# Nanobody variants against the MCF2L2 PH domain

The target is the PH domain of human MCF2L2, a probable guanine nucleotide exchange factor. The site spans several strands, with neighboring loops and helices.

Target sequence: DIGKLGKLLLHGPFSVWTIHKDRYKMKDLIRFKPSQRQIYLFERGIVFCKIRMEPGDQGLSPHYSFKKTMKLMTLSIRQLGRGSHRKFEIASRNGLEKYILQAASKEIRDCWFSEISKLLM

Starting nanobody (VHH) sequence: EVQLVESGGGLVQPGGSLRLSCAASGFTFANYSFSWVRQAPGKGLEWVADIIPIFGITYYVDSVKGRFTISRDNAKKSLYLQMNSLRAEDTAVYYCARDLYWRPGSLPFDHRGQGTLVTVSS

In silico complex, binder last:
């Protein structure tokens, strides 16, 4: 229910890697292609989705596929090590869900990291 | 090539209505938020309205709330601004604008059109 997440603050495209608990090393994650997602930052949550163009009555029409919603109250955020200027990590409080998000530029990564950090204080 | 082309401007009396259109091409329209911004003679750009691709979320500057309606038609790759109860202070060149990374009320856009003039005058 989007209405319970407050006002929309930012949105844009990211490459997203899902980090699964325990079974795989970080090197395995680096080998896989990321998913492409539109990320929507609301006051109280983050929504991951994808818009696909599918056949419809008038040719192609958009189809929204909601992949994940994470409530901000349950998240942590951290910057990654050297060489990851466009990336940051978000993780659930229980550690079971971790995602690496890559922005189109360092400037955009910094903007989003700053905004999310403010919301988590 | 990304193109945004506005149309529908003109001369209208106070209290009248106009509907602006913006035709988009060269990109996947459905992925983007769009804005209408305007520039009154001798003034800077003013943000007017935003429409978000998901959920139909819209935002308006206070001075136009209840009078203007932003809408989009993803199949036609078109953005619209219905302007009702027009006032002299609405006189401006109106631009449609696209954001790859949307922020509410932000003026820095990655692309905008050439604009369409709306004149509200007796």
């Amino acid at each position: 229910d989007i209405g319970k997440l407050g006002k929309l603050l930012l949105h844009g495209p990211f490459s997203v890697w899902t980090i699964h608990k325990d079974r795989y090393k970080m090197k395995d994650l680096i080998r896989f292609k990321p998913s492409q997602r539109q990320i929507y930052l609301f006051e109280r949550g983050i929504v991951f989705c994808k818009i696909r163009m599918e056949p419809g009555d008038q040719g192609l029409s958009p189809h929204y596929s909601f992949k994940k919603t994470m409530k901000l109250m349950t998240l942590s955020i951290r910057q990654l090590g050297r060489g990851s200027h466009r990336k940051f990590e978000i993780a659930s409080r229980n550690g079971l869900e971790k995602y690496i998000l890559q922005a189109a530029s360092k400037e955009i990564r910094d903007c989003w990291f700053s905004e999310i950090s403010k919301l988590l204080m | 090539e990304v193109q945004l082309v506005e149309s529908g401007g003109g001369l209208v009396q106070p209290g009248g209505s106009l509907r602006l259109s913006c035709a988009a091409s060269g990109f996947t329209f459905a992925n983007y938020s769009f804005s209408w911004v305007r520039q009154a003679p001798g003034k800077g750009l003013e943000w007017v309205a935003d429409i978000i691709p998901i959920f139909g979320i819209t935002y308006y500057v206070d001075s136009v709330k209840g009078r203007f309606t932003i809408s989009r038609d993803n199949a036609k790759k078109s953005l619209y601004l219905q302007m009702n109860s027009l006032r002299a202070e609405d006189t401006a060149v109106y631009y449609c604008a696209r954001d790859l990374y949307w922020r509410p009320g932000s003026l820095p856009f990655d692309h905008r059109g050439q604009g369409t003039l709306v004149t509200v005058s007796s």

None of these binders has been made or assayed, so all structures and outcomes are computed rather than measured. Numbering runs sequentially along each chain and follows no antibody scheme. Every edit is in the binder and is made to the working design, the best one so far.

## T28Y/I54P

Q: Binder T28 in CDR1 grazes target M53, while I54 in CDR2 rests against target Y40, C49, Y64 and F66. Would you expect T28Y/I54P to destabilize the complex?

A: Yes, the complex is predicted to be destabilized. No reliable pose emerges. Proline may distort CDR2, but the two edits cannot be judged separately.

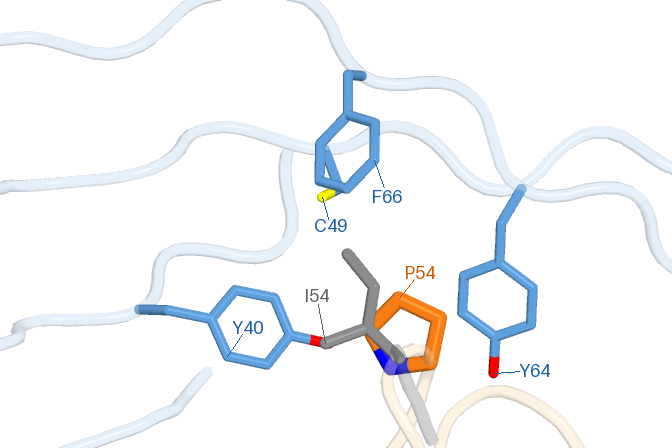
I54P is shown near target Y40, C49, Y64 and F66, with the old side chain gray, the new one orange and target residues blue. Here and below, any dashes link polar atoms that lie close in one sampled model; the text counts only contacts that most of the models share.

## I54G/Y101G

Q: Binder Y101 in CDR3 touches target G12, P13, F14, A104, I108 and W112, and hydrogen-bonds to the backbones of P13 and A104. Binder I54 meets the patch around target Y40. What's the binding verdict on I54G/Y101G?

A: Unfavorable: weaker predicted binding. The binder cannot be placed with confidence. Removing two side chains probably sacrifices packing, though either edit could be responsible.

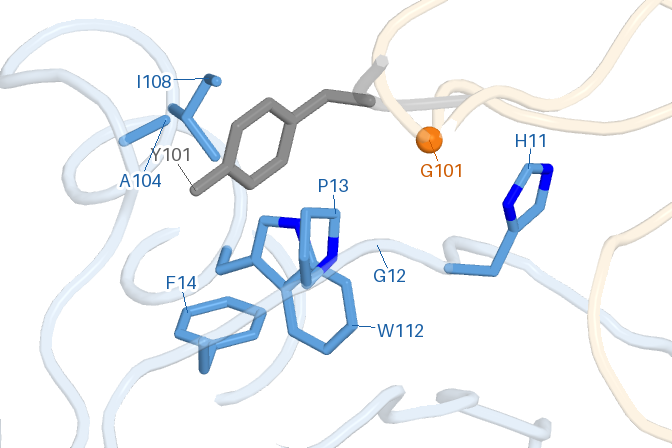
Y101G is shown near target P13, F14, A104 and I108.

## Y101E

Q: Binder Y101, lying between target P13 and the helix carrying I108, now changes alone. Is Y101E deleterious to binding?

A: Yes, it is predicted to be highly deleterious. There is no dependable pose to inspect, but burying a charge on this largely nonpolar surface is probably costly.

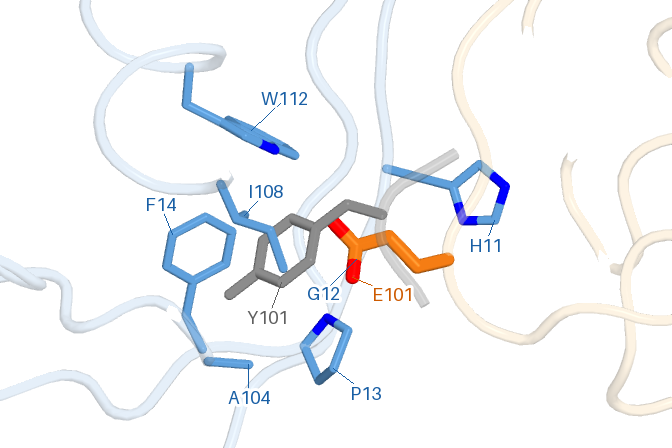
Y101E is shown near target P13, A104, I108 and W112.

## P104R

Q: Binder P104 in CDR3 touches L9, on a target strand. Can you tell whether P104R improves or worsens binding?

A: It greatly improves predicted binding and joins the working design. R104 contacts target K7 and L9 and forms a backbone-to-backbone hydrogen bond with L9, while binder R103 gains contact with target C111. Proline lacks a backbone NH, so supplying one plausibly helps the loop pair with the strand, despite the like charge of nearby K7.

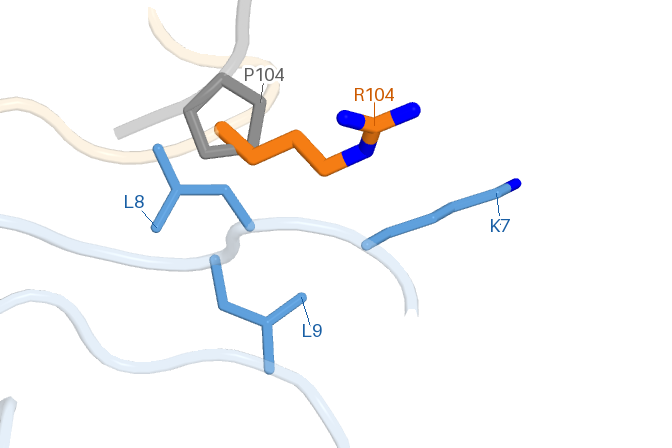
P104R is shown beside target K7, L8 and L9.

## I52S/Y101W

Q: Binder I52 in CDR2 touches target L8 and H11, and Y101 bonds to the backbone at target P13 and A104. Is I52S/Y101W bad news for binding?

A: Yes, very bad news for predicted binding. S52 only skims the target, and W101 meets target I108 and W112 without either hydrogen bond. A larger ring probably cannot stand in for the hydroxyl, although serine may share the blame.

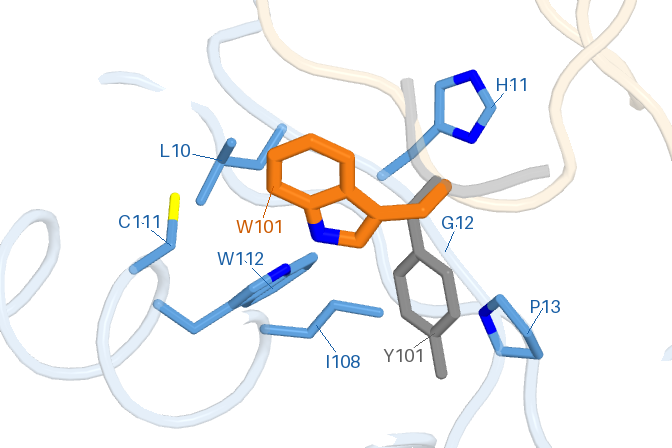
Y101W is shown near target P13, I108 and W112.

## Y101I

Q: Binder Y101 spans target G12, P13, F14, A104 and I108. Would you expect Y101I to destabilize the complex?

A: Yes, the predicted destabilization is large. I101 reaches only target I108, and binder L100 and R103 lose target P13 and C111, respectively. Hydrophobicity alone appears insufficient without tyrosine's reach and hydrogen bonds.

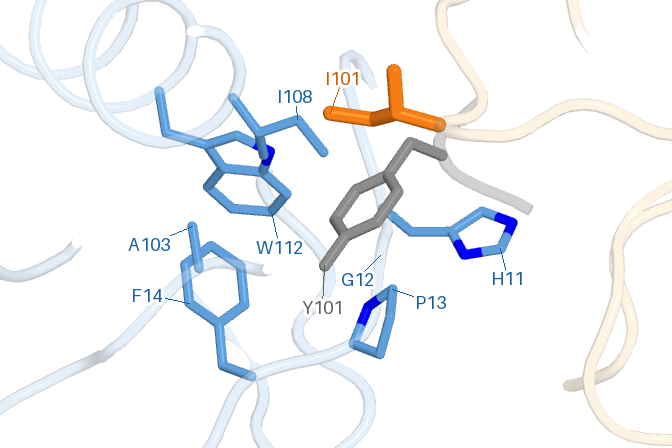
Y101I is shown near target P13, F14 and I108.

## I57L/R103N

Q: Binder I57 in CDR2 contacts target L8 and F42. In CDR3, R103 lies along target L10 and C111 and forms a salt bridge with E115. What's the verdict on I57L/R103N?

A: Unfavorable: weaker binding is expected. L57 keeps only target L8, and N103 only L10. Short, neutral asparagine cannot form the salt bridge, which may matter alongside the lost F42 contact.

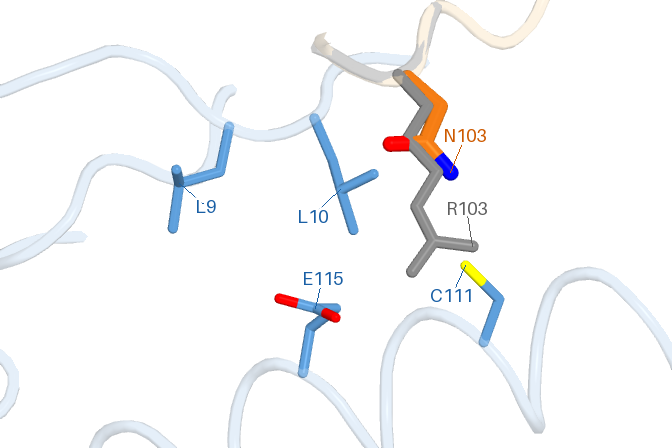
R103N is shown near target L10, C111 and E115.

## I54M/Y101V

Q: Binder I54 touches target Y40, C49, Y64 and F66, while Y101 links target P13 and A104. Is I54M/Y101V deleterious?

A: Yes, it is computed to be strongly deleterious. M54 keeps those contacts except F66, but V101 touches only target I108. The resemblance to Y101I suggests that valine accounts for much of the loss, though it is not tested alone.

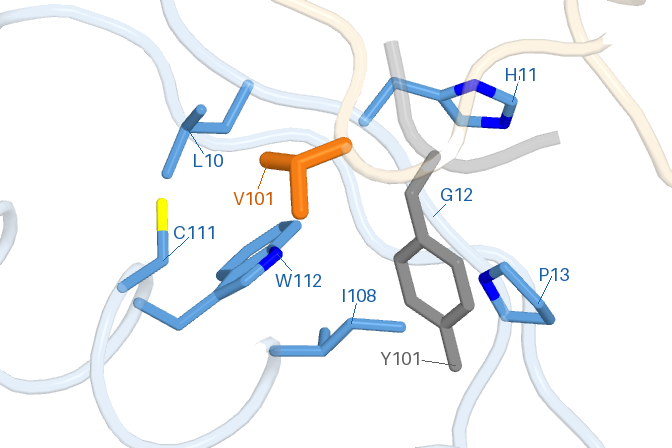
Y101V is shown near target G12, P13 and I108.

## F55L/Y59H

Q: In CDR2, binder F55 sits against target I2, Y40, F42 and F66, and Y59 brushes target L8. Does F55L/Y59H improve or worsen binding?

A: It improves predicted binding, and both edits carry forward. L55 retains target I2, Y40 and F42, while H59 makes no lasting contact. Binder P53 and R104 gain hydrogen bonds to target Y40 and L8, respectively, and binder S33 loses one to target H11. The benefit may come from this resettling, and neither edit can claim it alone.

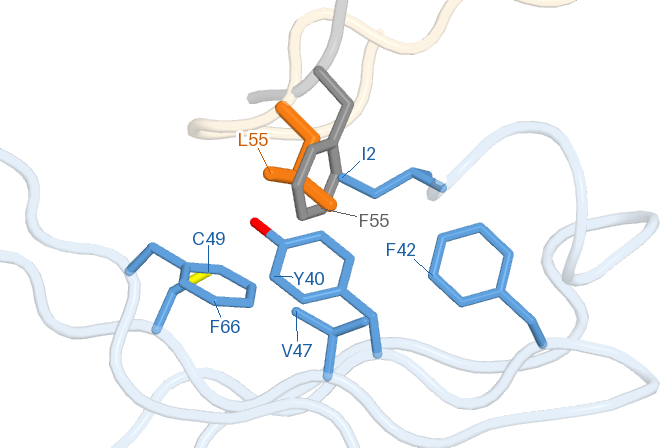
F55L is shown among target I2, Y40, F42 and F66.

## P53Y/R103Q

Q: Binder P53 in CDR2 touches target H11 and bonds through its backbone to target Y40. Binder R103 pairs with target E115. May I ask whether P53Y/R103Q is bad news for binding?

A: Yes, predicted binding is far weaker. Y53 contacts target Y64 instead, and Q103 keeps only target L10. Losing the salt bridge and proline's constraint on the loop could both contribute.

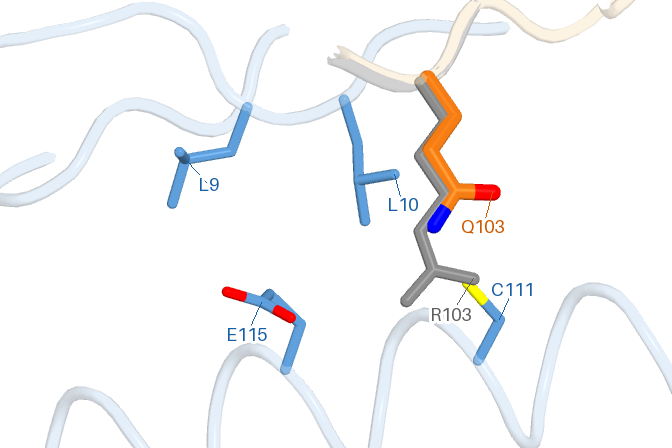
R103Q is shown near target L10, C111 and E115.

## I57V

Q: Binder I57 rests on target L8 and F42. Would you expect I57V to destabilize the complex?

A: Yes, the modelled complex is less stable. V57 has no persistent target contact. One carbon smaller, valine seems too short to reach this hydrophobic pair.

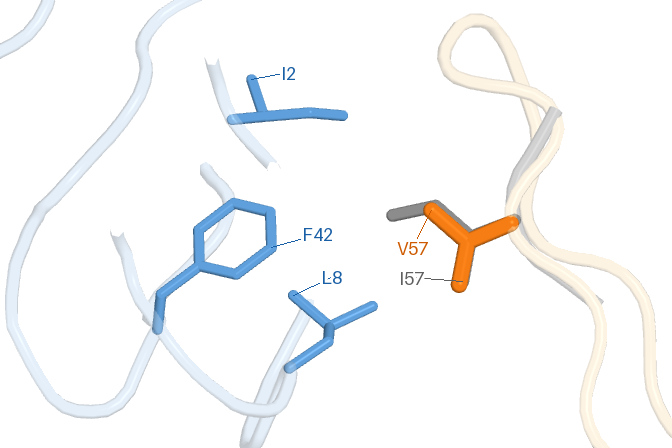
I57V is shown near target I2, L8 and F42.

## I54K

Q: Binder I54 now contacts target Q38, Y40, C49, I51 and Y64. What's the binding verdict on I54K?

A: Unfavorable: weaker predicted binding. K54 touches target C49, Y64 and S65 and bonds to the Y64 backbone, but binder framework residue N74 loses target P62 and Y64. The new bond probably cannot repay those losses and the cost of a charge on a mostly nonpolar patch.

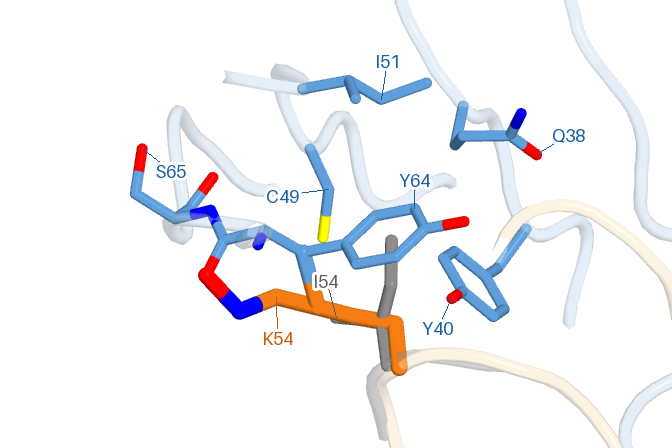
I54K is shown near target Y40, C49, Y64 and S65.

## I54G/L55F

Q: Binder I54 covers that same patch, and neighboring L55 touches target I2, Y40 and F42. Is I54G/L55F deleterious to binding?

A: No; it is predicted to be advantageous, and both edits enter the working design. G54 hardly meets the target, while the restored F55 contacts target I2, Y40, V47 and C49. Target Y64 gains a contact with binder P53 and a hydrogen bond with the backbone of binder A30, but loses its bond to binder N74. Glycine may give the loop room to seat the ring differently, though neither edit is isolated.

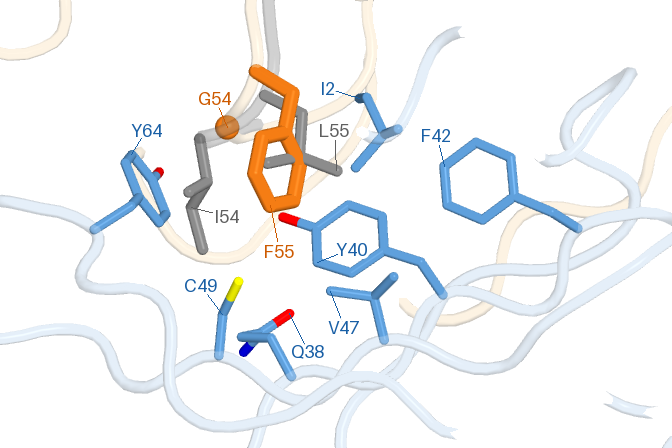
I54G/L55F is shown among target I2, Y40, V47, C49 and Y64.

## G54L/I57Y

Q: Binder G54 lightly brushes target Y40 and Y64, and I57 touches target I2, L8 and F42. Can you tell whether G54L/I57Y improves or worsens binding?

A: It greatly worsens predicted binding. L54 contacts target Y40, C49 and Y64, but Y57 keeps only target F42. The backbone bond from binder A30 disappears, and that from P53 switches from target Y40 to Y64. Added bulk at either position may displace CDR2.

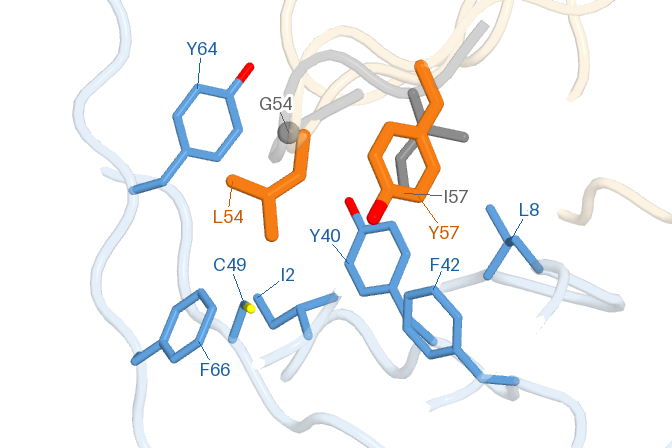
G54L/I57Y is shown near target L8, Y40, F42 and Y64.

## Y101F

Q: Binder Y101 still hydrogen-bonds to the backbone at target P13 and A104. Is Y101F bad news for binding?

A: Yes, it's bad news for predicted binding. F101 touches only target I108 and makes neither bond. Since only the hydroxyl is removed, that group likely holds the ring in place.

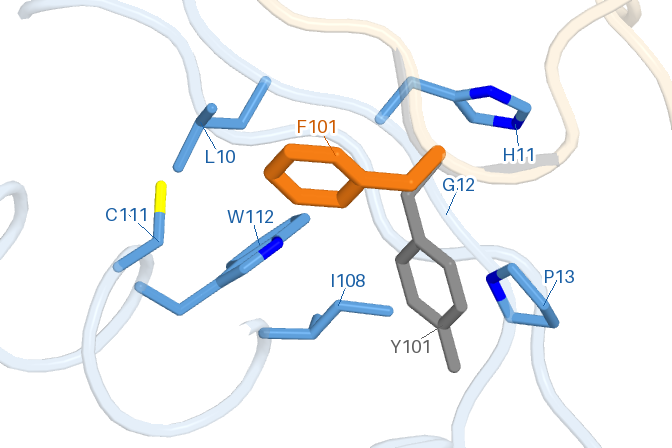
Y101F is shown near target G12, P13 and I108.

## I52S/G54V

Q: Binder I52 contacts target L8, H11 and Y40, while G54 only grazes the surface. Would you expect I52S/G54V to destabilize the complex?

A: Yes, lower stability is predicted. S52 loses target L8. V54 touches target Q38, Y40, C49, I51 and Y64, yet Y64 loses its bond to binder A30 and its contact with binder P53. The added packing apparently fails to offset these losses.

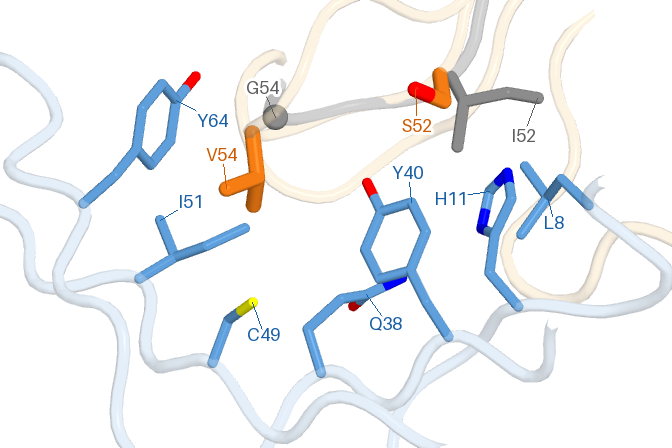
I52S/G54V is shown near target L8, H11, Y40 and Y64.

## G54L/L100Y

Q: Binder L100 in CDR3 leans on target P13, and G54 skims target Y40 and Y64. What's the verdict on G54L/L100Y?

A: Unfavorable: much weaker computed binding. Y100 still touches target P13, and L54 meets target Y40, C49 and Y64. Binder A30 again loses its hydrogen bond, and F55 loses target V47. This echoes the earlier G54L variant and suggests crowding, but tyrosine may also contribute.

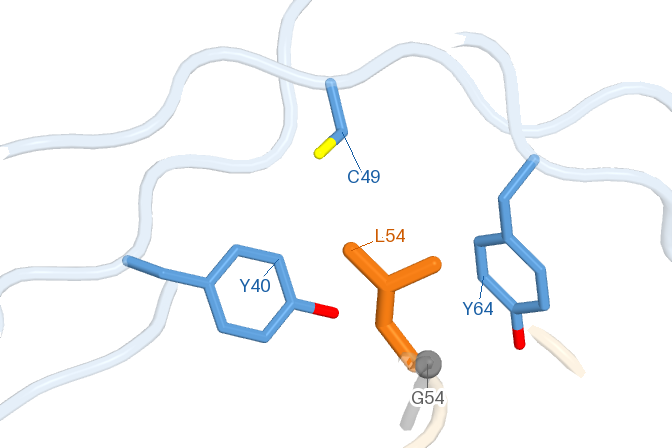
G54L is shown near target Y40, C49 and Y64.

## A30P

Q: Binder A30 in CDR1 touches target P62 and bonds through its backbone to target Y64. Is A30P deleterious?

A: No, it is predicted to be neutral, and the working design keeps alanine. P30 preserves both interactions, which suggests that either compact side chain fits.

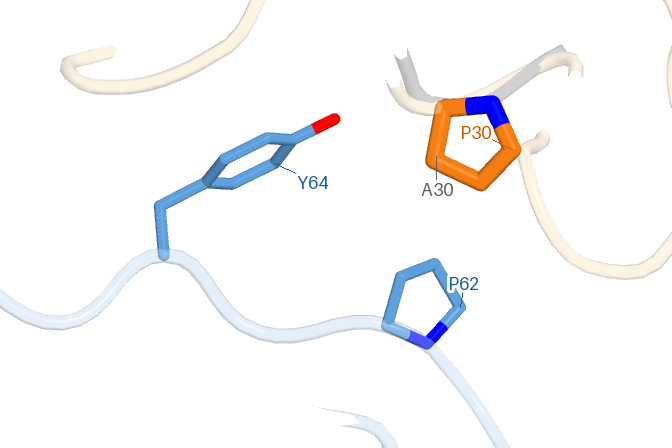
A30P is shown beside target P62 and Y64.

## The resulting design

The best design overall carries I54G/Y59H/P104R, with position 55 back at phenylalanine. It is predicted to bind far better than the start, and its interface is modelled with confidence.

Final sequence: EVQLVESGGGLVQPGGSLRLSCAASGFTFANYSFSWVRQAPGKGLEWVADIIPGFGITHYVDSVKGRFTISRDNAKKSLYLQMNSLRAEDTAVYYCARDLYWRRGSLPFDHRGQGTLVTVSS

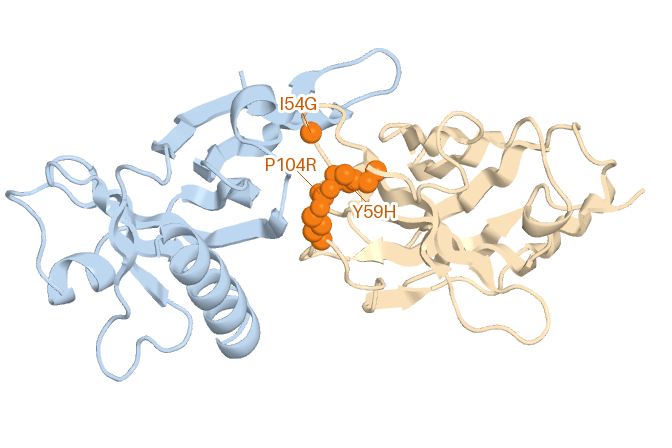
The final complex is shown with the target pale blue, the binder pale orange and the side chains that differ from the start as orange spheres.

## What this target wants from a binder

In CDR3, the predictions favor tyrosine at 101, whose ring and hydroxyl combine packing with bonds to the target backbone. Every variant replacing it fares worse. Binder W102, never varied, lies along target L8 to H11. Arginine is strongly preferred to proline at 104, perhaps for its backbone more than its charge. Binder R103 supplies a salt bridge to target E115, although it is only ever replaced alongside another edit.

In CDR2, the predictions favor hydrophobic side chains that fit the surface around target L8, Y40 and F42: isoleucine at 52 and 57, proline at 53, and glycine at 54 paired with phenylalanine at 55. Of these choices, only I57 is supported by a single edit. Binder H59 is carried along without a clear role of its own.

The predictions argue against lysine at 54, glutamate at 101, a shorter side chain at 57 and, less certainly, refilling position 54 beside F55. On this surface, a side chain that touches more of the target does not necessarily improve predicted binding.